# A helical minibinder on a halobacterial nuclease family protein

The surface covered by the binder ran from the target's helices, across adjoining loops, to the side of a set of strands. Acidic side chains dotted it, interspersed with arginines and exposed backbone, a leucine on the helical side and a tyrosine on the strands. The target was a bifunctional nuclease family protein from Halobacteria, possibly a single domain of it. A 65-residue minibinder laid its first helix along this surface, with its third helix alongside.

Target sequence: MLNARIKGVGAAGDDAHAVVVEAGDRYLPIMITGDQARSIQVGVSDETFERPLTHDLLLNTVNEMGGAVDRIVIDDLMNGTFYAKVHVERYDGGEREEFTIDARPSDAAALATRTECPIEVAENVMEEAGRTEDEIEFRDI

Starting binder: DMRRAIKAINKFHVFLRRVLRGDLTYDEALEIALKFMKEFKEVGDEKYYNWAKDVYEEVLKEKNQ

Here is the predicted structure of the unmutated complex.
């Protein structure tokens, strides 16, 4: 597993968006919708909204149950689709439980930007789809 | 706000893991628990404030054995 961070979200051409995950000197551009990009961007900013977004509500719910997001992992790429896992922990009566939940990379990123949890990328995913800085077109980070 | 509380809660869970693993001295754990009590009071999270307080009291009890 490679340690990673959310580099940012940006335009990937006309009417297209991407989230860029950075690990070392390589970048993983993952295509997302505009609504998904907005949620990730809200998570990287300190902007306050009057009403919580769905990802804020999800995290508040997890936290009210005594849990937290432990880390997210982008762990597979199959047929052009990226897969992610959200690792959640919970304490109940002093016992620690851990859950692994399948998620879209966009949702995992939205959770990671809000929690500042660790982000990991599988080496084979980065080898297959990773880009160097010269190969990445950024419009806004 | 809600996002400030979310971040604090995640850091608190990291602290809980360190306490459970024995990675901290009693004095370090007490200091950090007090820090979280103050943070959770500021964001208004009574459940996590009480949890941080319970951790503080348990560590203090163990120190004084």
């Amino acid at each position: 597993m490679l340690n990673a961070r959310i580099k940012g979200v940006g335009a990937a051409g006309d009417d297209a968006h991407a989230v860029v995950v950075e690990a070392g000197d390589r970048y993983l551009p993952i295509m997302i919708t505009g609504d998904q990009a907005r949620s990730i961007q809200v998570g990287v900013s300190d902007e306050t909204f009057e009403r919580p977004l769905t990802h804020d509500l999800l995290l508040n719910t997890v936290n009210e149950m005594g849990g937290a997001v432990d880390r997210i992992v982008i762990d597979d790429l199959m047929n052009g689709t990226f897969y992610a896992k959200v690792h959640v922990e919970r304490y109940d009566g002093g016992e620690r439980e851990e859950f692994t939940i399948d998620a879209r990379p966009s949702d995992a990123a939205a959770l990671a930007t809000r929690t500042e949890c660790p982000i990991e990328v599988a080496e084979n995913v980065m080898e297959e789809a990773g880009r160097t800085e010269d190969e990445i077109e950024f419009r806004d980070i | 706000d809600m996002r400030r509380a979310i971040k604090a809660i995640n850091k608190f869970h990291v602290f809980l893991r360190r306490v459970l693993r024995g990675d901290l001295t009693y004095d370090e754990a007490l200091e950090i628990a007090l820090k979280f009590m103050k943070e959770f009071k500021e964001v208004g999270d009574e459940k996590y404030y009480n949890w941080a307080k319970d951790v503080y009291e348990e560590v203090l009890k163990e120190k004084n054995q």

All structures and effects described here were computed, by comparing predicted interfaces, and none was measured. Each mutant was made from the incumbent, the best design up to that point, and judged against it. Substitutions always refer to the binder, and target residues are marked as such.

## The face of helix 1

The K7→R mutant ranked worse than the starting design. K7 had lain against target R114 and E116, forming a salt bridge with the latter. Arginine keeps the charge but carries it on a broader, flatter group, which may have been awkward beside the target's own arginine. The model could not place the mutant reliably, so its contacts were unknown.

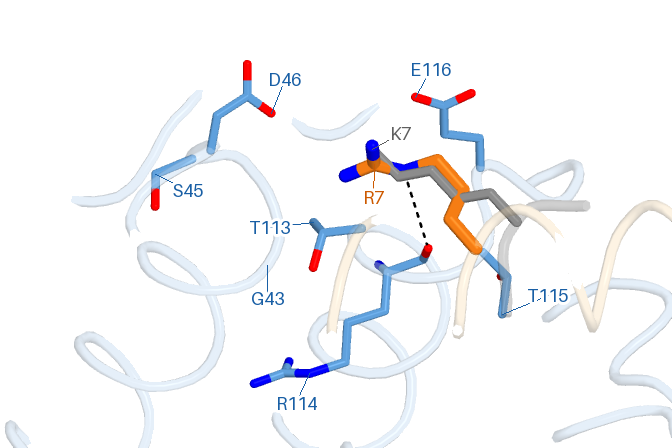
K7→R near target R114, T115 and E116, with the old side chain in gray, the new one in orange and target residues in blue. Here and below, any dashes link polar atoms that lie close in one sampled model; the text counts only contacts that most of the models share.

H13→V underperformed in silico. The histidine had rested on target G67, A68, E89 and Y91 and hydrogen-bonded to E89, so one ring supplied both packing and a polar partner. Valine is shorter and has no side-chain donor, which plausibly explained why no dependable binding mode emerged.

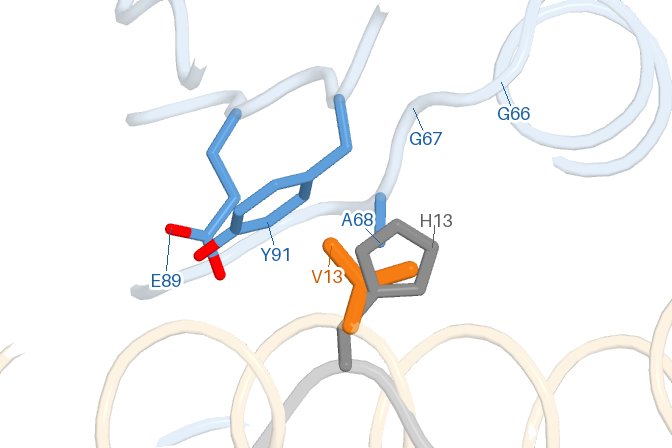
H13→V beside target G67, A68, E89 and Y91.

With I6→L, the binder was predicted to bind more weakly. I6 had packed against target L59, a nonpolar contact on the helical side. Leucine has the same size and differs only in its branching, yet the complex became uncertain. The original contact did not explain this sensitivity.

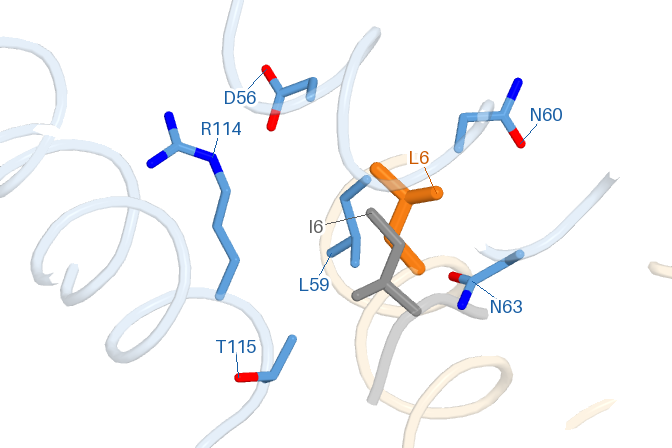
I6→L among target D56, L59, N60 and R114.

## Helix 3 and the target's strands

W51→Q made binding less likely, by the model. This tryptophan on helix 3 had leaned on target Y91. Glutamine offers a tyrosine ring far less nonpolar surface, and the substitution may also have loosened the binder's own packing, although the mutant's placement was too doubtful to tell.

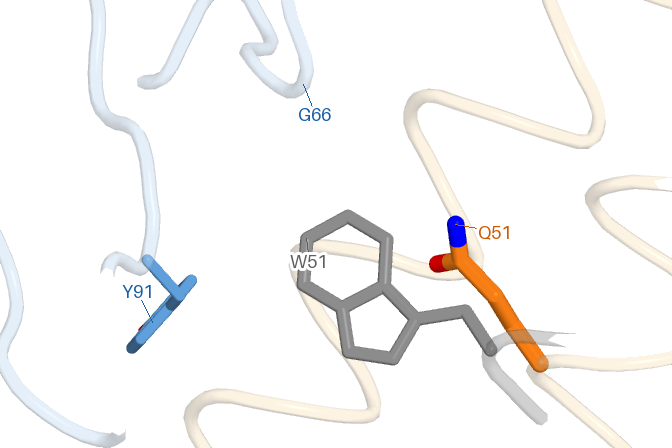
W51→Q next to target G66 and Y91.

The double mutant R17→A/Y48→F ranked below the incumbent. R17 had formed salt bridges with target D70 and E89 while lying against the like-charged target R96, and Y48 had hydrogen-bonded to the backbone of target N63. Both polar groups disappeared together, and no clear docking arrangement remained. Either loss could have been responsible.

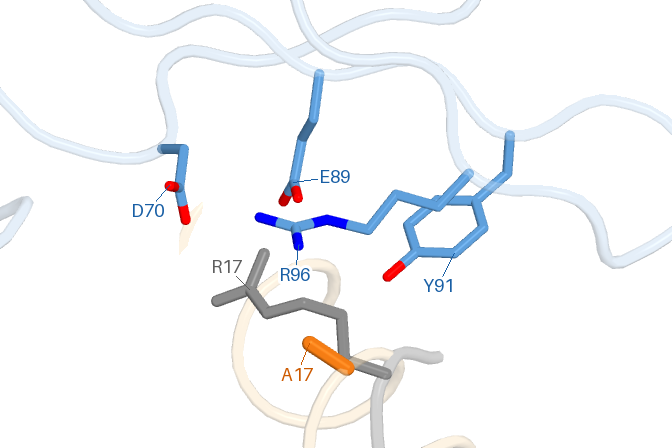
R17→A facing target D70, E89 and R96.

## Helix 1 and the amino terminus

I6→S/I9→V also underperformed in silico. The two isoleucines, one turn apart, had covered target L59 and N63, respectively. Both replacements are smaller, and serine is polar as well, so the helix probably presented too little surface here. The model gave no trustworthy complex, and the two effects could not be separated.

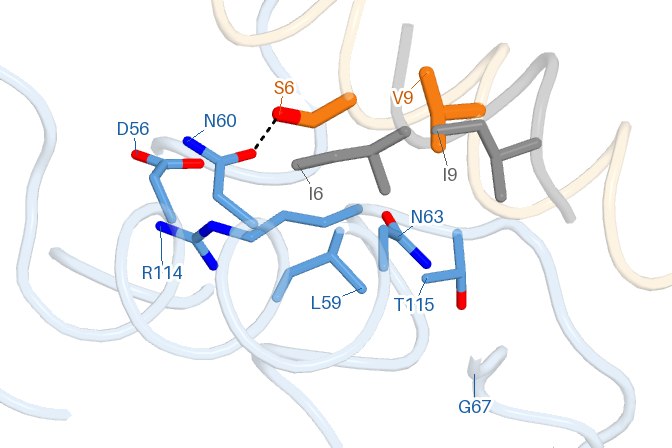
I6→S/I9→V opposite target L59, N60 and N63.

Weaker binding was predicted for I6→Q. Glutamine is long enough to reach into the site, but it would bring a flexible, water-seeking amide to the spot where isoleucine had met target L59. That mismatch was a possible cause, though the mutant's orientation was unresolved.

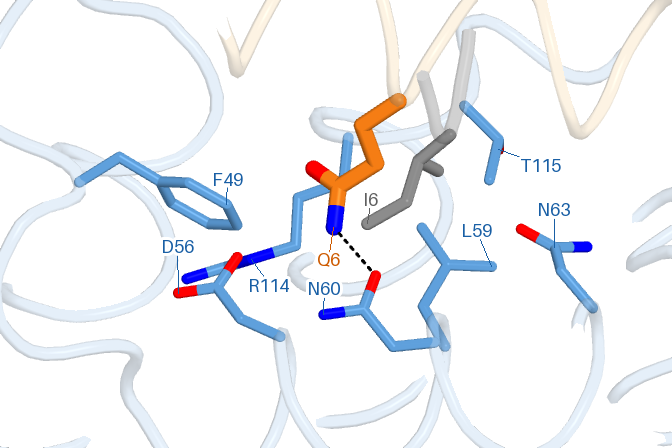
I6→Q near target D56, L59 and N60.

N10→A/R17→Q ranked far worse. N10 had hydrogen-bonded to the backbone of target V69 and touched target T115. Alanine would leave that space largely empty, while neutral glutamine could not reproduce the salt bridges from R17 to target D70 and E89. Weakening both sites at once may have explained the large drop and the lack of a settled complex.

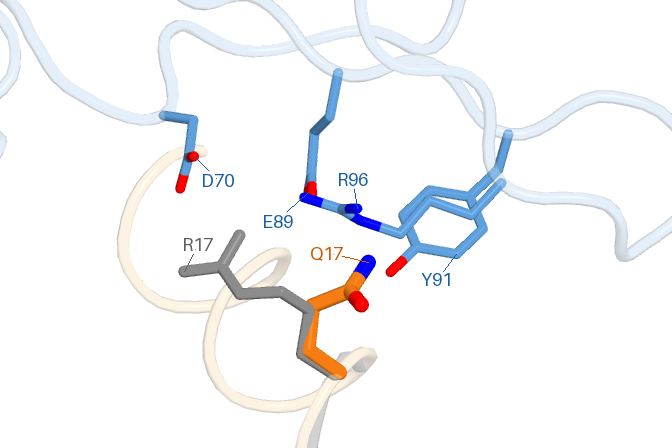
R17→Q, overlaid on the earlier design's pose, with target D70, E89 and R96.

The L16→Q mutant was less likely to bind, by the model, and could not be positioned with any certainty. L16 had joined binder H13, L20 and W51 around target Y91. As at position 51, an amide appeared to be a poor substitute for a nonpolar side chain against that ring.

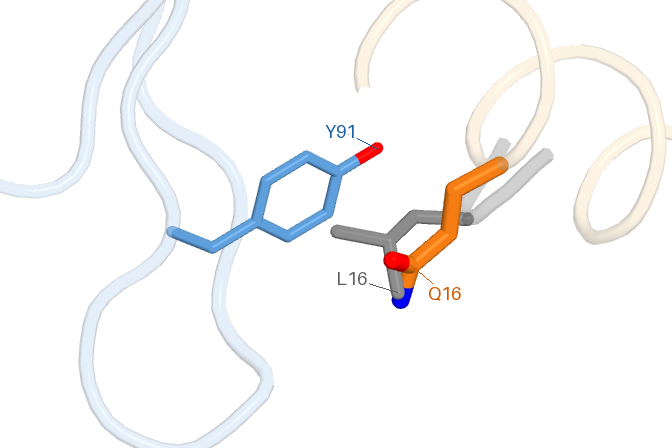
L16→Q beside target Y91.

D1→N/N10→H was predicted to bind much more weakly. D1 had only grazed target T48, whereas N10 sat within the interface, against target V69 and T115. Histidine might have been unable to keep the asparagine's backbone hydrogen bond or to compensate for it. Without a reliable structure or a single mutant, however, the terminal substitution could not be excused.

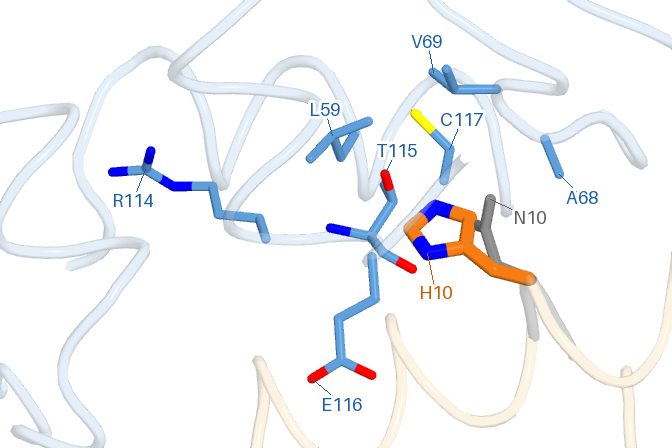
N10→H, superimposed on the earlier design's pose, near target V69, T115 and C117.

D1→E ranked worse, and its docking was uncertain. The substitution kept the negative charge and added one methylene to a residue that scarcely met target T48. So marginal a contact offered no explanation. The starting design remained the incumbent.

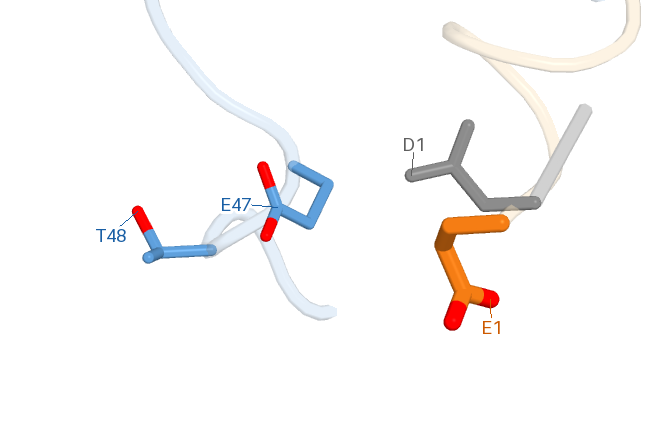
D1→E near target E47 and T48.

## Around target L59 and T115

A5→R/I6→F outperformed the incumbent in silico and replaced it. Where isoleucine had touched only target L59, phenylalanine spread across target D56, L59, N60 and R114. Binder K7 meanwhile exchanged its packing on target R114 for packing on T115. Position 5 made no persistent target contact as either alanine or arginine. The ring's wider coverage was therefore the more evident explanation, but neither substitution was tested alone, and both were carried forward.

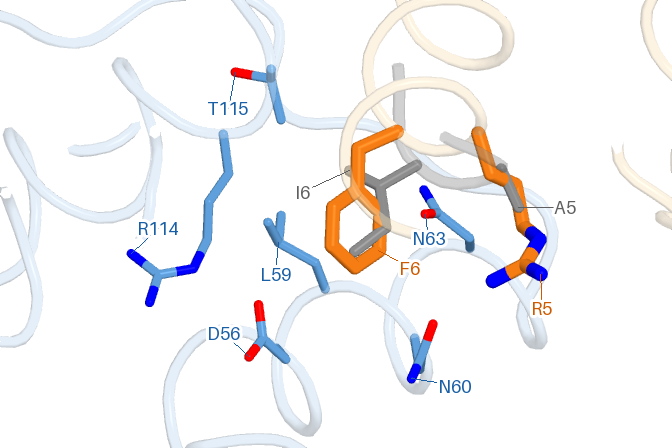
A5→R/I6→F with target D56, L59, N60 and R114.

F6→W/R17→N ranked far below the new incumbent and lost its defined placement. The larger indole may have crowded the space that F6 occupied among target D56, L59, N60 and R114. At the other end of the helix, short, neutral asparagine could not form salt bridges with target D70 and E89. Either change might have sufficed.

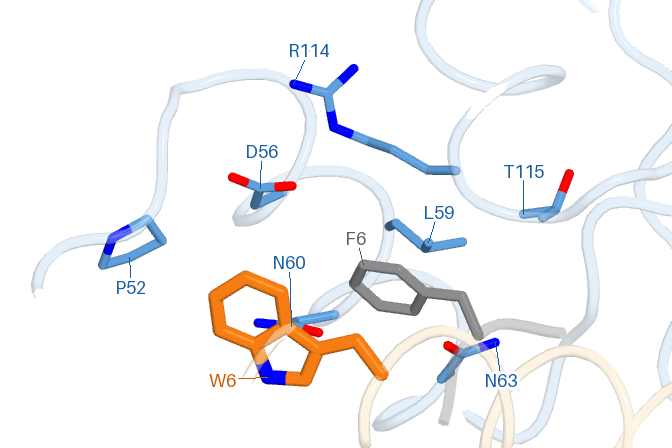
F6→W among target D56, L59, N60 and R114.

For F6→W/H13→L, the model again made binding far less likely. Leucine at position 13 could offer packing but no hydrogen bond to target E89, a shortcoming it shared with valine. Tryptophan had now appeared in two poorly defined complexes, which was consistent with a size limit at position 6. Each time, though, it had accompanied the loss of a polar contact elsewhere.

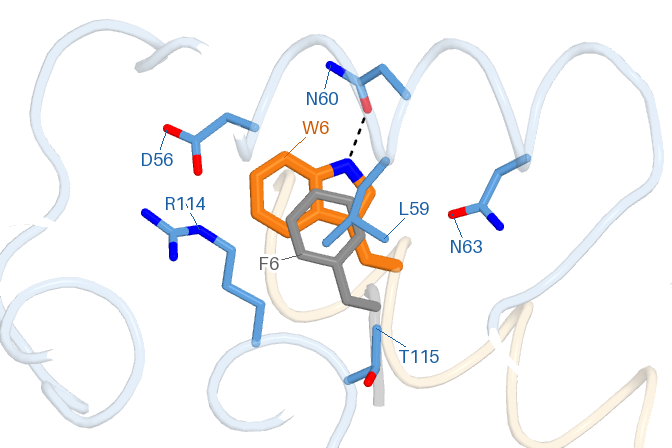
F6→W near target L59, N63, R114 and T115.

The single mutant N10→Y was predicted to bind more tightly and became the incumbent. It gave up the hydrogen bond to the backbone of target V69 and the contact with target T115, packing instead on target D70, C117 and P118. Proline and cysteine are good partners for an aromatic ring, and the added surface apparently outweighed the lost bond. That bond was thus dispensable. Alanine and histidine, if they had contributed to the earlier declines, presumably lacked the reach to replace it in this way.

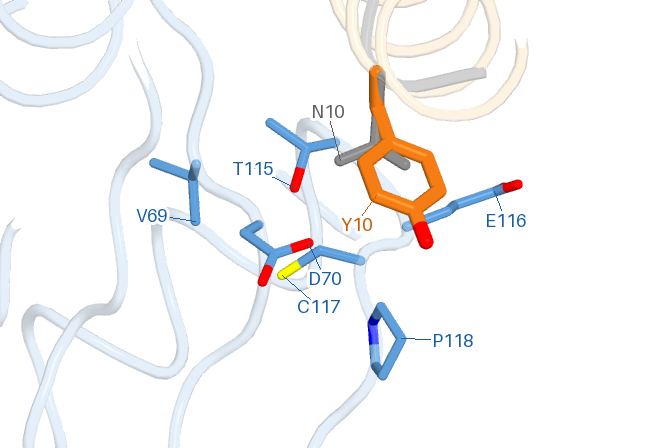
N10→Y beside target V69, D70, C117 and P118.

## The charged borders of the interface

F6→V/K7→D underperformed by a wide margin in silico, with no convincing complex. F6 by now covered target T115 as well as D56, L59, N60 and R114, an area that valine could hardly span. K7 had packed on target T115 and E116 and paired with the latter's charge, so aspartate would turn attraction into repulsion. Lost packing and reversed charge were both plausible causes.

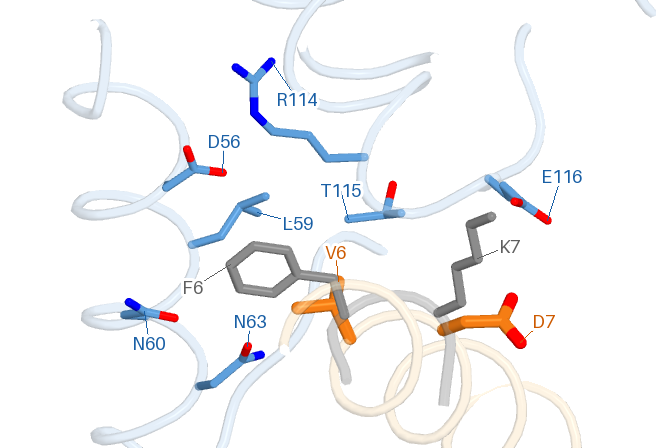
F6→V/K7→D near target L59, R114, T115 and E116.

H13→Q ranked worse, although it retained a defined position on the target. Glutamine still touched target A68, E89 and Y91, but lost the contact with G67 and the hydrogen bond to E89. A new hydrogen bond from binder K47 to the backbone of target E64 did not make up the difference. Taken with valine and leucine, this suggested that neither polarity nor nonpolar bulk was enough, and that the site favored histidine's flat ring with its well-placed donor.

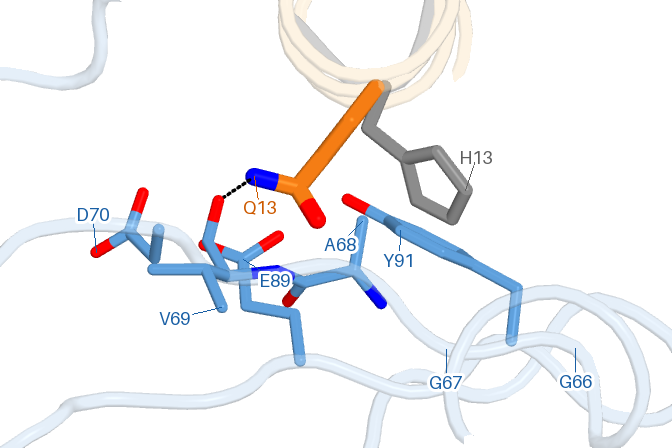
H13→Q with target G67, A68, E89 and Y91.

R3→Q/F6→H ranked about level with the incumbent and was not kept. R3, salt-bridged to target D56 in the starting design, had come to make only glancing contact with target G43 and R114. Glutamine packed on target D46 and hydrogen-bonded to D56. Histidine also bonded to target D56 and kept the packing on D56, L59 and R114, but not on N60 or T115. Elsewhere, binder K7 gained a salt bridge to target D46, and binder Y10 reached target T115 and E116. The new contacts seemed to balance the ring's reduced coverage.

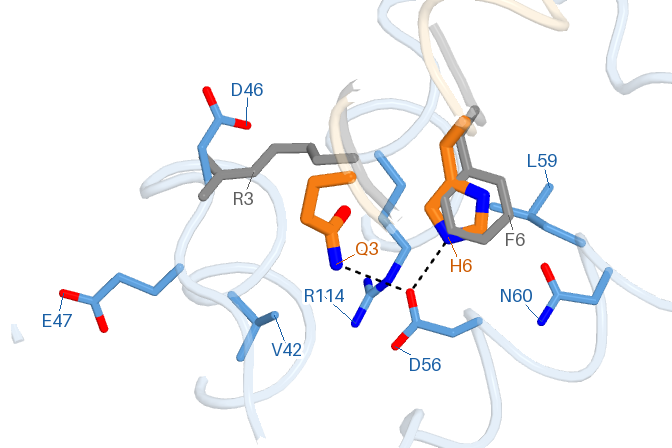
R3→Q/F6→H among target D46, D56, L59 and R114.

R3→M/Y48→R outperformed the incumbent in silico, and both substitutions were retained. In place of arginine's faint contacts, methionine packed on target V42, D46 and R114, putting an uncharged chain beside the target's arginine. R48 preserved what Y48 had been doing, hydrogen-bonding to the backbone of target N63 and G67 and packing on N63. Salt bridges also appeared from binder K7 to target D46 and from binder K47 to target E64. Better packing and a closer match to the acidic surroundings could both have contributed.

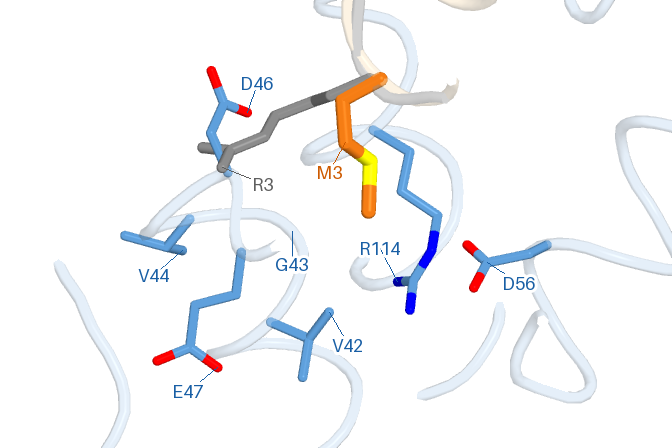
R3→M near target V42, D46 and R114.

## The assembled interface

The best design overall carried R3→M/A5→R/I6→F/N10→Y/Y48→R. It ranked far better than the starting design, and its interface was predicted with confidence. In this complex binder R5, which had no lasting contact when introduced, hydrogen-bonded to target N60 and formed a salt bridge with target E64.

Final binder: DMMRRFKAIYKFHVFLRRVLRGDLTYDEALEIALKFMKEFKEVGDEKRYNWAKDVYEEVLKEKNQ

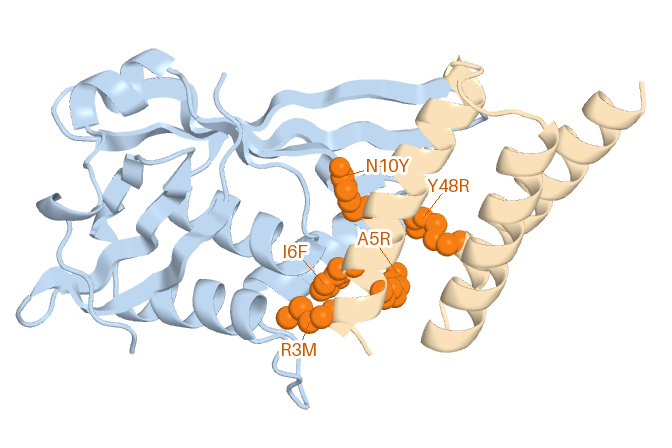
The whole final complex, with the target in pale blue, the binder in pale orange and the side chains that differ from the start as orange spheres.

## What the target asked of a binder

The predictions favored an interface carried by one face of helix 1. Position 6 suited a single aromatic ring over target L59 and its neighbors, with phenylalanine in the best design and histidine tolerated alongside Q3. Position 10 favored tyrosine reaching target C117 and P118, and position 13 favored histidine bonded to target E89. Nonpolar side chains completed the cover: M3 at target V42, I9 at target N63, and L16, L20 and W51 around target Y91.

Around this core, the favored design met the target's acids with positive charge. K7 paired with target D46 and E116, R5 and K47 with target E64, and R17 with target D70 and E89. Position 48 accommodated tyrosine or arginine, both able to donate hydrogen bonds to the target's backbone.

The predictions argued against glutamine at positions 6, 13, 16 and 51, and against assuming that conservative swaps such as K7→R or I6→L were harmless. They also disfavored tryptophan or small residues at position 6, an acid at position 7 and removal of the charge at position 17, although that evidence came only from double mutants.